Engineer: The binder covers a patch of helices, strands and loops on a type IV restriction endonuclease Mrr domain-containing protein from Janthinobacterium. It is an 80-residue minibinder, and every mutation is made in it.

Target sequence, possibly a single domain: MLVRCASQLFNAIRMRRLPEHRRRVGQSRAVLRAVRQFEGEGYAARCLAYLRSVDPLVFEEVVLSALEDAGLMVLRNQRYSGDGGIDGKVWLPGQGWYAVQSKRYGGHVNHHHVAAFGEAIRHLGFGAGLFLHTGRSGAAVYTHLTKSKVVLVSGASLVRLVLGRRAGEEGWS

Starting binder: MLSKKEMKKELKASLKTALKEYKDEEKRLKKEIKKAKSKKEKRKIEERYKGIKFLRLFTEFALDGVKADAKEFEEVIDES

Modelled complex:
Amino acid sequence: MLVRCASQLFNAIRMRRLPEHRRRVGQSRAVLRAVRQFEGEGYAARCLAYLRSVDPLVFEEVVLSALEDAGLMVLRNQRYSGDGGIDGKVWLPGQGWYAVQSKRYGGHVNHHHVAAFGEAIRHLGFGAGLFLHTGRSGAAVYTHLTKSKVVLVSGASLVRLVLGRRAGEEGWS
Amino acid sequence: MLSKKEMKKELKASLKTALKEYKDEEKRLKKEIKKAKSKKEKRKIEERYKGIKFLRLFTEFALDGVKADAKEFEEVIDES
Repeated sequence: MLVRCASQLFNAIRMRRLPEHRRRVGQSRAVLRAVRQFEGEGYAARCLAYLRSVDPLVFEEVVLSALEDAGLMVLRNQRYSGDGGIDGKVWLPGQGWYAVQSKRYGGHVNHHHVAAFGEAIRHLGFGAGLFLHTGRSGAAVYTHLTKSKVVLVSGASLVRLVLGRRAGEEGWS
Repeated sequence: MLSKKEMKKELKASLKTALKEYKDEEKRLKKEIKKAKSKKEKRKIEERYKGIKFLRLFTEFALDGVKADAKEFEEVIDES
């Protein structure tokens, strides 16, 4: 009896979290639509500034949604653990699953977050991972990149991914 | 202990090596697409080509970041 009651409560809590996750995914699509309308000189800097103002959990979904818009298969983590875990994974045909983690920063990236991601992908059995962020990389992060299979995506490169202009173009075929 | 300059140089060299490997594989897969004998085989190779193309682009993104930390983005951040 007690085990059944606890299991039922756990399932009910899990079910409530699914609608919240879907809502944040929907919000990520609104963000993508907004930044993709930016035009004129400085649109990339304005895009990056906008992304820096987005709710951190919504930003994580923006990155995953942008990867989906690029035509990649994305599996989202259905739970917001809050411990800095993997946000999801992306399937690169012929290469396998790449772990994905993204962080919103206003300044320099926290190199400890990159190091923790590197350890997490090794522990979970991923061969490689993408760490995407809105901040500046800085010198301290390079040590972690030279010893792990973490691909760091930031600055103009992050903006190019989010705007999708190169990802959806004919020249990518 | 490596200096900031030495760490950037090492990472840059690693990314350039990876970039060349991905570009070579991308070119090879393009040729295989032209040689594919069935629509099923062609589509299978095209999916792998897409994966490699994305790896190349992400490697280019990372390399661009190491080389420049683009000036237009650094103007928004305090001098360090």

Analyst: All structures and effects here are predicted; none is measured. Each variant is compared with the parent sequence, the best design up to that point.

Engineer: Evaluate the effect of aspartate in place of Leu57 on affinity.

Analyst: Predicted affinity decreases. Leu57, in the binder's second helix, lies against the target's Trp172. The variant has no reliable docked structure, but a charged side chain is plausibly a poor partner for that ring. Leucine stays.

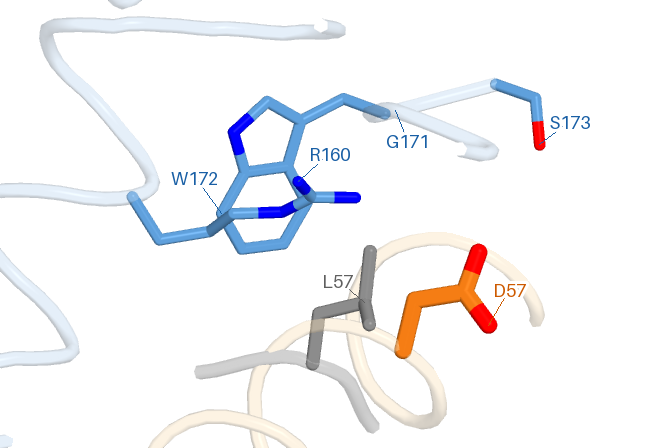
Aspartate in place of Leu57 near the target's Arg160 and Trp172, with the old side chain gray, the new one orange and target residues blue. The close-ups each come from a single predicted structure, whose polar contacts are dashed; the description keeps to bonds found in a majority of the models.

Engineer: In which direction does leucine in place of Phe61 push binding?

Analyst: Upward, in the prediction. Both residues, on the second helix, touch the target's Val153, Ser157 and Arg160 and make a backbone hydrogen bond to Ser157. Binder Phe54 meanwhile trades target Trp172 for Gly71. Leucine may fit more comfortably, though the contacts don't show why. It enters the parent sequence.

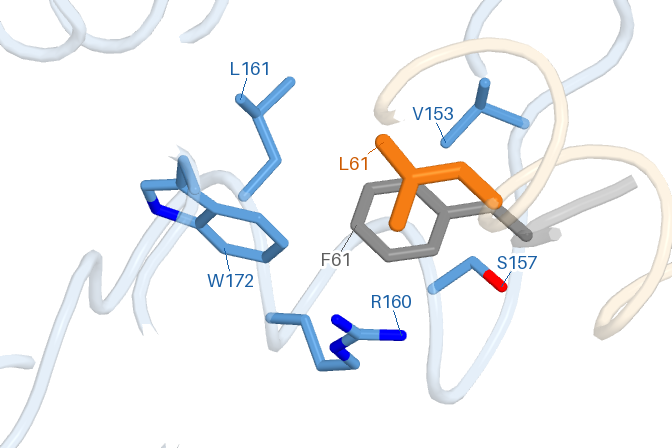
Leucine in place of Phe61, with the target's Val153, Ser157 and Arg160.

Engineer: How would binding shift if the binder took on asparagine in place of Asp69?

Analyst: It is predicted to weaken sharply, and the variant cannot be placed with confidence. Asp69, on the second helix, only grazes the target's Tyr142, so the contacts don't explain the loss. Asparagine is similar in shape but neutral, suggesting that the charge matters. Aspartate stays.

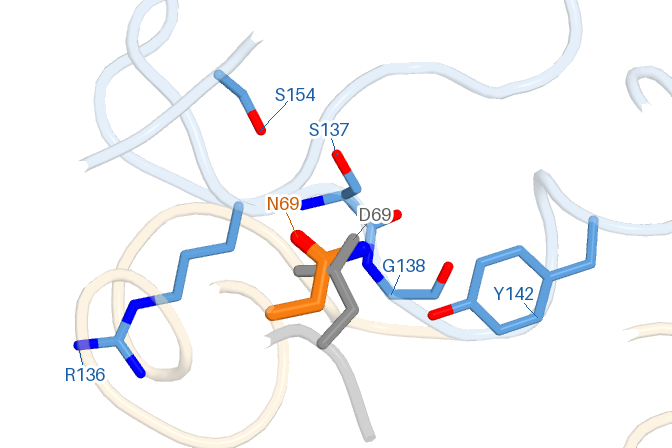
Asparagine in place of Asp69, overlaid on the parent's pose near the target's Ser137 and Tyr142.

Engineer: Would phenylalanine in place of Lys8 likely compromise the hold on the target?

Analyst: Unlikely; the modelled hold tightens greatly. Lys8, in the first helix, rests on the target's Tyr142, and phenylalanine covers both Tyr142 and Ala139. An aromatic ring probably suits this nonpolar face better than a flexible, charged chain. Binder Met7 also reaches Tyr142, while binder Phe58 and Leu61 pick up target Trp172 and Leu161, respectively. The mutation is kept.

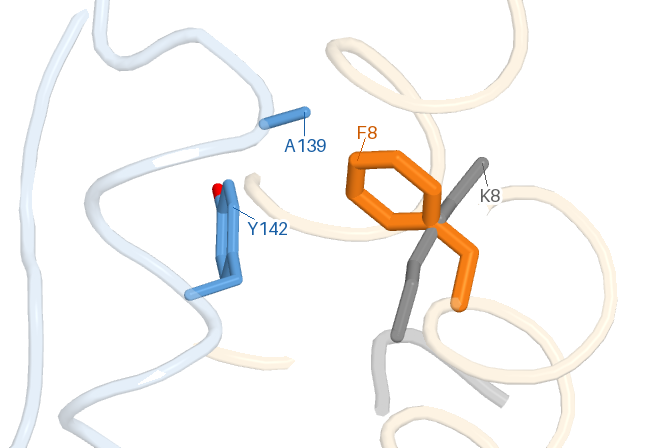
Phenylalanine in place of Lys8, with the target's Ala139 and Tyr142.

Engineer: Evaluate the effect of alanine in place of Leu11.

Analyst: There is no discernible effect on predicted affinity. This first-helix position gives up the target's Thr146 but still meets Tyr142, with contacts gained and lost elsewhere. Leucine's extra bulk seems dispensable, but with no advantage to alanine, the parent stands.

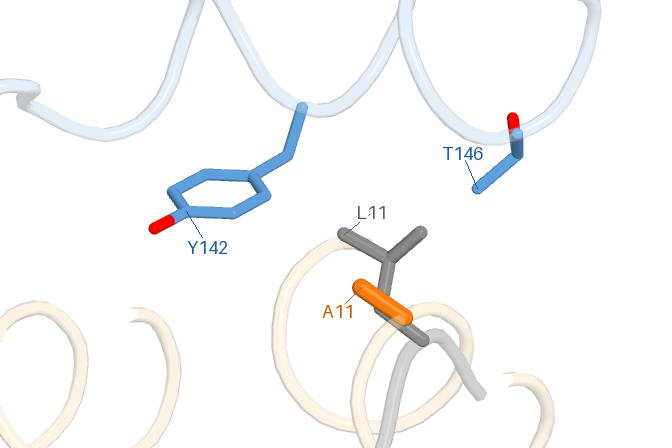
Alanine in place of Leu11, with the target's Tyr142 and Thr146.

Engineer: Which way does threonine in place of Gly65 push binding?

Analyst: Upward, as computed. Glycine, in the second helix, hardly reaches the target's Tyr142 and Ser157. Threonine nestles against target Leu152 and Val153 and hydrogen-bonds to Ser157 and the backbone of Ser154. Its methyl and hydroxyl appear to suit this mixed surface, outweighing the first helix's lost contacts from Phe8 to target Ala139 and Leu11 to target Thr146. It is carried forward.

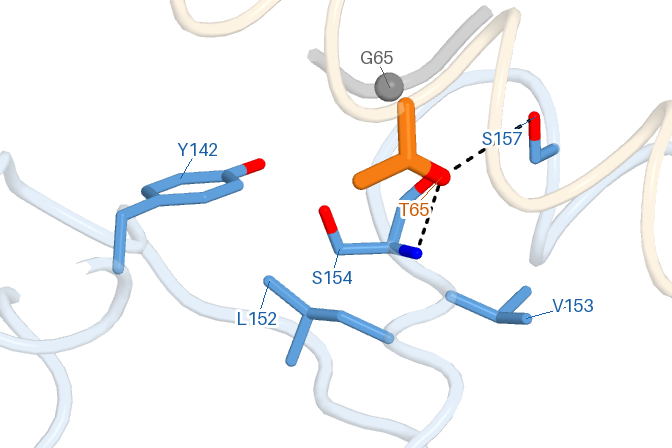
Threonine in place of Gly65, with the target's Leu152, Val153, Ser154 and Ser157.

Engineer: How would binding shift with tryptophan in place of Phe54?

Analyst: It is not expected to shift. Either ring, projecting from the second helix, meets the target's Ala70, Leu72, Leu92 and Trp172. The larger one finds no new partner, and binder Thr65 loses its bond to target Ser157. Phenylalanine stays.

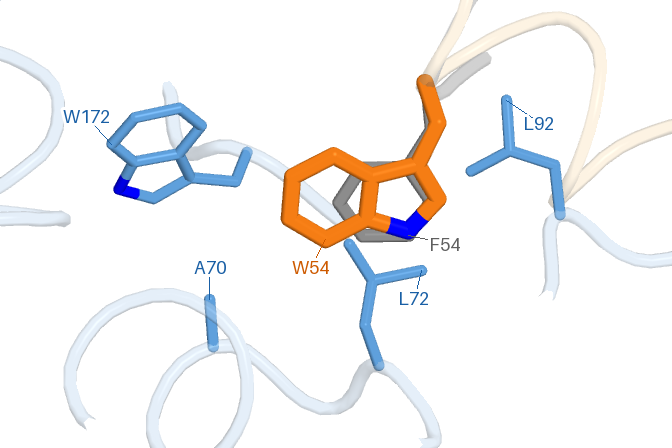
Tryptophan in place of Phe54, with the target's Ala70, Leu72, Leu92 and Trp172.

Engineer: Would aspartate in place of Glu47 compromise the hold?

Analyst: Unlikely; the predicted hold stays about the same. Both acids only brush the target's Pro93 from the second helix. A salt bridge appears between binder Glu60 and target Arg160 without evident benefit, and the parent is unchanged.

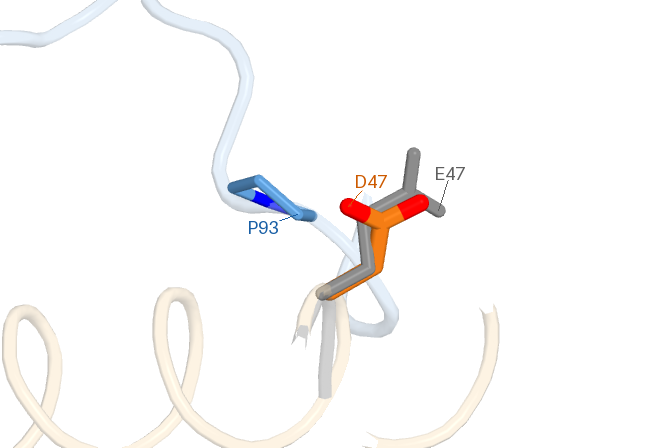
Aspartate in place of Glu47, beside the target's Pro93.

Engineer: Evaluate the effect of valine in place of Lys40.

Analyst: Computed affinity shows no real change. Neither residue makes lasting contact with the target from this part of the second helix. The target's Arg160 switches its salt bridge from binder Asp64 to Glu60, apparently an even trade. Lysine remains.

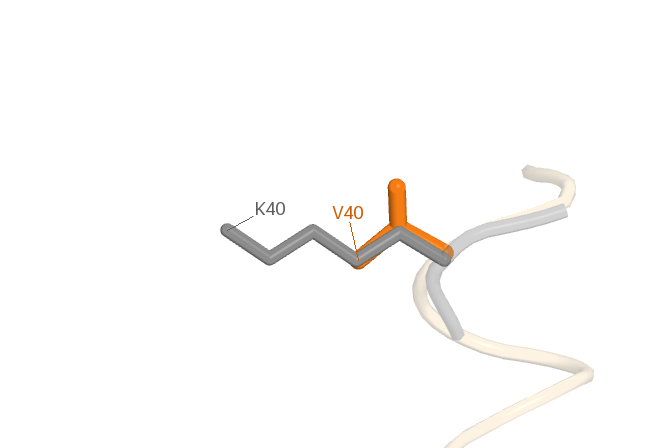
Valine in place of Lys40, with no target residue close enough to draw.

Engineer: In which direction do isoleucine in place of Phe54 and methionine in place of Thr65 together push binding?

Analyst: Steeply downward in the prediction, with no trustworthy arrangement of the complex. Isoleucine removes the ring from the target's Leu72 and Leu92, and methionine lacks the hydroxyl for bonding to target Ser154 and Ser157. Either or both could be responsible, and neither is kept.

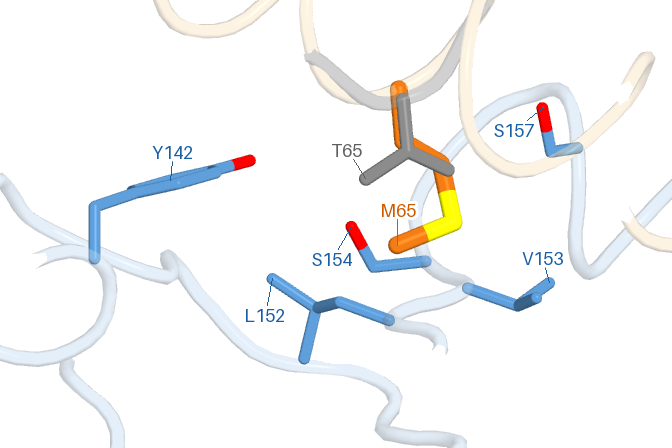
Methionine in place of Thr65, overlaid on the parent's pose near the target's Leu152, Val153, Ser154 and Ser157.

Engineer: How would binding shift with alanine in place of Leu61?

Analyst: It is expected to weaken. Leucine here reaches the target's Val153, Ser157, Arg160, Leu161 and Trp172. Alanine retains only Val153 and the backbone bond to Ser157, and binder Thr65 loses its own bond to that serine. Since leucine also outperforms phenylalanine, the site seems to prefer a medium-sized nonpolar group. Leucine stays.

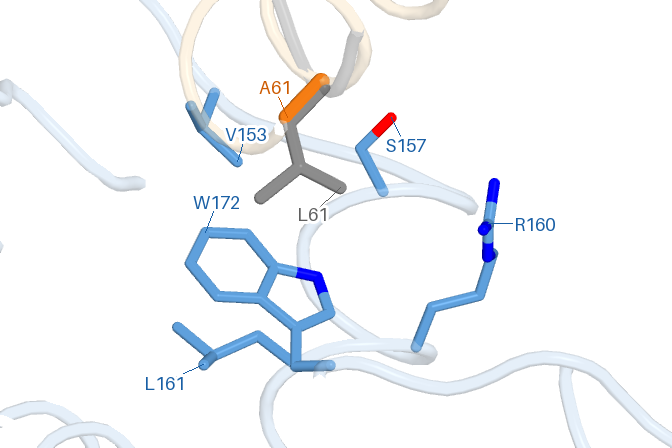
Alanine in place of Leu61, with the target's Val153, Ser157, Arg160, Leu161 and Trp172.

Engineer: Would methionine in place of Asp69 compromise the hold?

Analyst: Yes, severely according to the prediction, which leaves the binder's placement uncertain. In the current parent, Asp69 leans on the target's Tyr142 and hydrogen-bonds to it and to Ser137. Methionine cannot match those bonds. Given the asparagine result, the charged carboxylate is probably what counts, and it is retained.

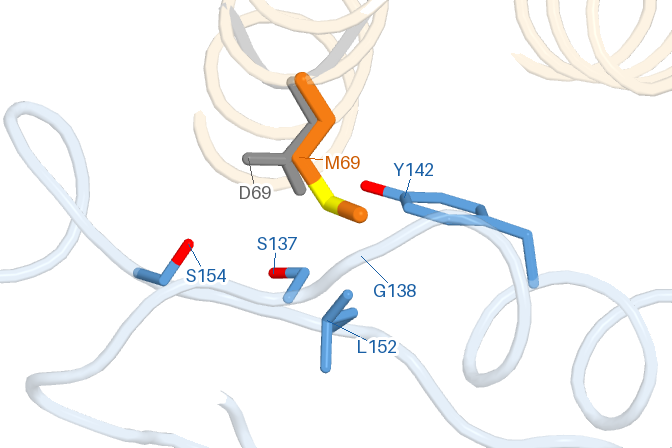
Methionine in place of Asp69, overlaid on the parent's pose near the target's Ser137 and Tyr142.

Engineer: Evaluate the effect of valine in place of Phe58.

Analyst: Predicted affinity decreases. From the second helix, Phe58 reaches into a hydrophobic cluster of the target's Leu67, Leu72, Leu92, Tyr98, Leu130 and Trp172. Valine keeps only Leu130 and is presumably too short to fill the space. The ring stays.

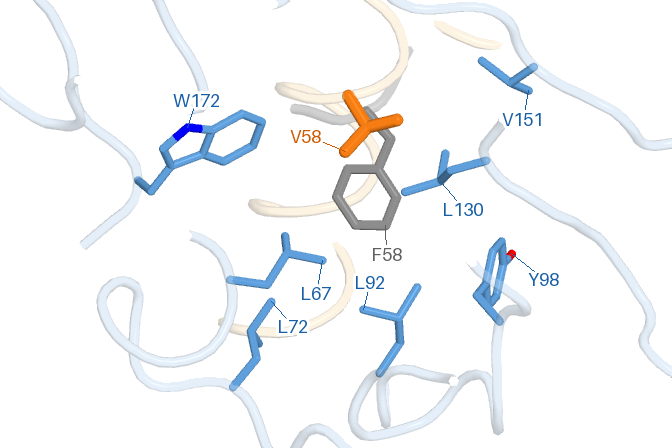
Valine in place of Phe58, with the target's Leu67, Leu72, Leu92, Tyr98 and Leu130.

Engineer: Which way do proline in place of Lys4 and glutamate in place of Leu55 together push binding?

Analyst: Upward, by prediction. Proline touches the target's Ala139 as lysine does, near the start of the first helix, where proline is usually tolerated. Glutamate, on the second helix, preserves leucine's contacts with target Leu92, Gln95 and Tyr98 and adds a hydrogen bond to Tyr98. Binder Phe8 regains Ala139, and binder Ile52 meets Gln95. The new bond may help, but the mutations' contributions cannot be separated. Both join the parent sequence.

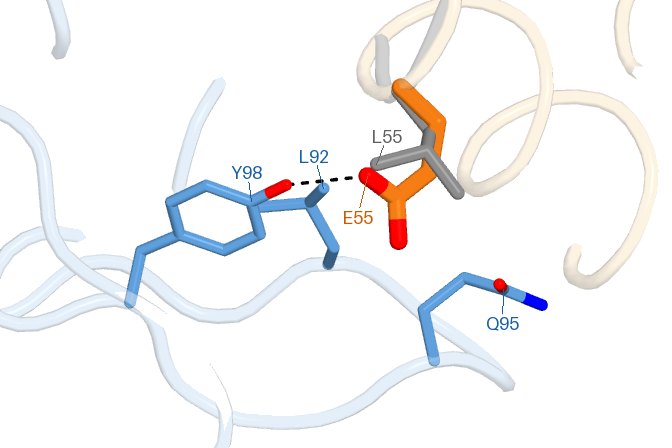
Glutamate in place of Leu55, with the target's Leu92, Gln95 and Tyr98.

Engineer: How would binding shift with tyrosine in place of Phe73?

Analyst: Predicted binding stays about level. Late in the second helix, either ring lies against the target's Ala139, and the added hydroxyl finds no partner on the target. The parent keeps phenylalanine.

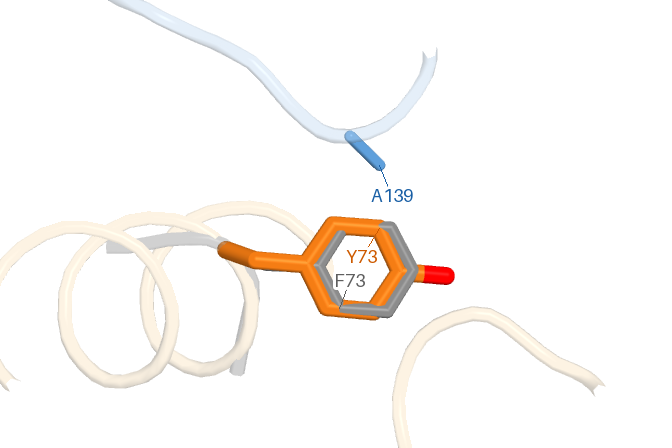
Tyrosine in place of Phe73, beside the target's Ala139.

Engineer: Would valine in place of Phe58 compromise the hold of the updated parent?

Analyst: Yes, and the predicted loss is large this time. Phe58 now contacts the target's Leu67, Leu72, Val90, Leu92, Tyr98 and Leu130, whereas valine merely skims Leu130 and Val151. Binder Met7, Ile52 and Phe54 also lose contacts, suggesting that the ring helps seat the wider interface. Phenylalanine remains.

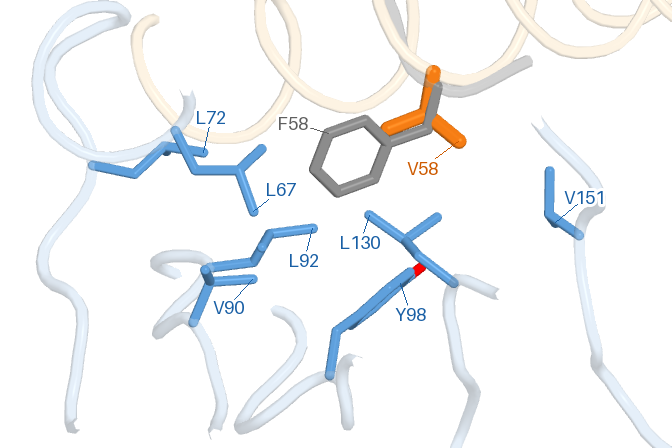
Valine in place of Phe58, with the target's Leu67, Val90, Tyr98, Leu130 and Val151.

Engineer: Evaluate the effect of methionine in place of Phe54.

Analyst: Modelled affinity decreases. Phe54 now covers the target's Ala70, Gly71, Leu72 and Leu92. Methionine keeps the leucines and reaches Trp172 but leaves Ala70 and Gly71, and binder Lys50 loses its hydrogen bond to the Gly71 backbone. A flexible chain seems a poor substitute for a flat ring, so it is not adopted.

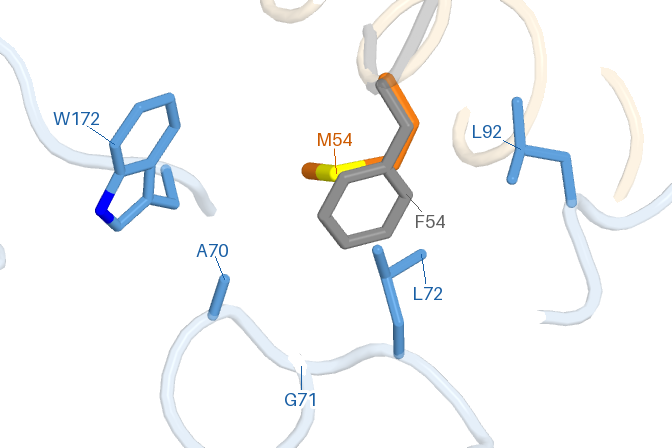
Methionine in place of Phe54, with the target's Ala70, Gly71, Leu72, Leu92 and Trp172.

Engineer: In which direction does valine in place of Phe54 push binding?

Analyst: Downward, as predicted. Valine touches only the target's Leu72 and Leu92, and binder Lys50 again loses its bond to target Gly71. With tryptophan tolerated and methionine and valine both worse, the position appears to need a broad aromatic face. Phenylalanine stays.

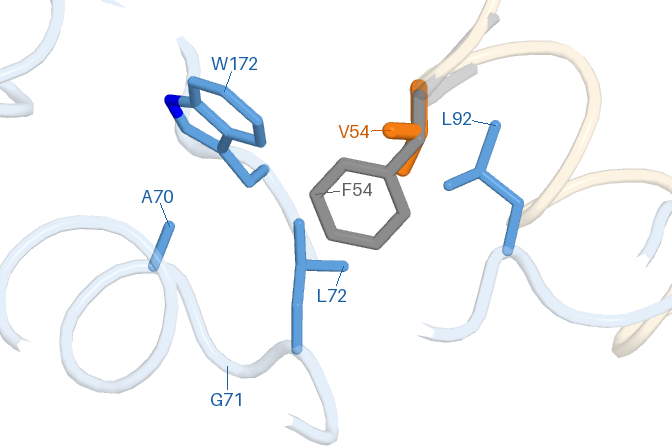
Valine in place of Phe54, with the target's Ala70, Gly71, Leu72 and Leu92.

Engineer: Which design comes out best overall?

Analyst: The one carrying Pro4, Phe8, Glu55, Leu61 and Thr65. Its predicted binding is far better than the starting binder's, and its interface is modelled with confidence.

Final binder: MLSPKEMFKELKASLKTALKEYKDEEKRLKKEIKKAKSKKEKRKIEERYKGIKFERLFTELALDTVKADAKEFEEVIDES

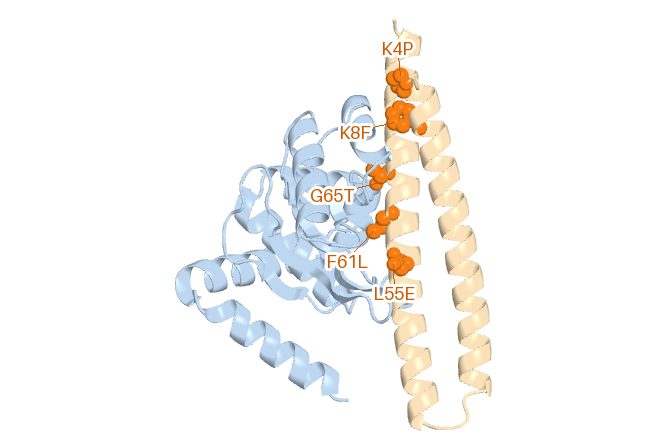
The final complex, with the target pale blue, the binder pale orange and side chains that differ from the start as orange spheres.

Engineer: What does this target want from a binder?

Analyst: The predictions favor aromatic rings at binder position 58, in the cluster around target Leu67, Tyr98 and Leu130; at 54, over target Ala70 through Leu72; and at 8, against target Ala139 and Tyr142. They favor leucine at 57 beside target Trp172 and at 61 beside target Val153.

The preferred polar residues are threonine at 65, bonding to target Ser154 and Ser157, and aspartate at 69, bonding to target Ser137 and Tyr142. Pro4 and Glu55 are supported only as a pair, while binder positions 11, 40, 47 and 73 tolerate the substitutions tried.

The changes to avoid, on these predictions, are shrinking the side chains at 58 or 61, giving up the ring at 54, putting an acid at 57 and removing the charge at 69.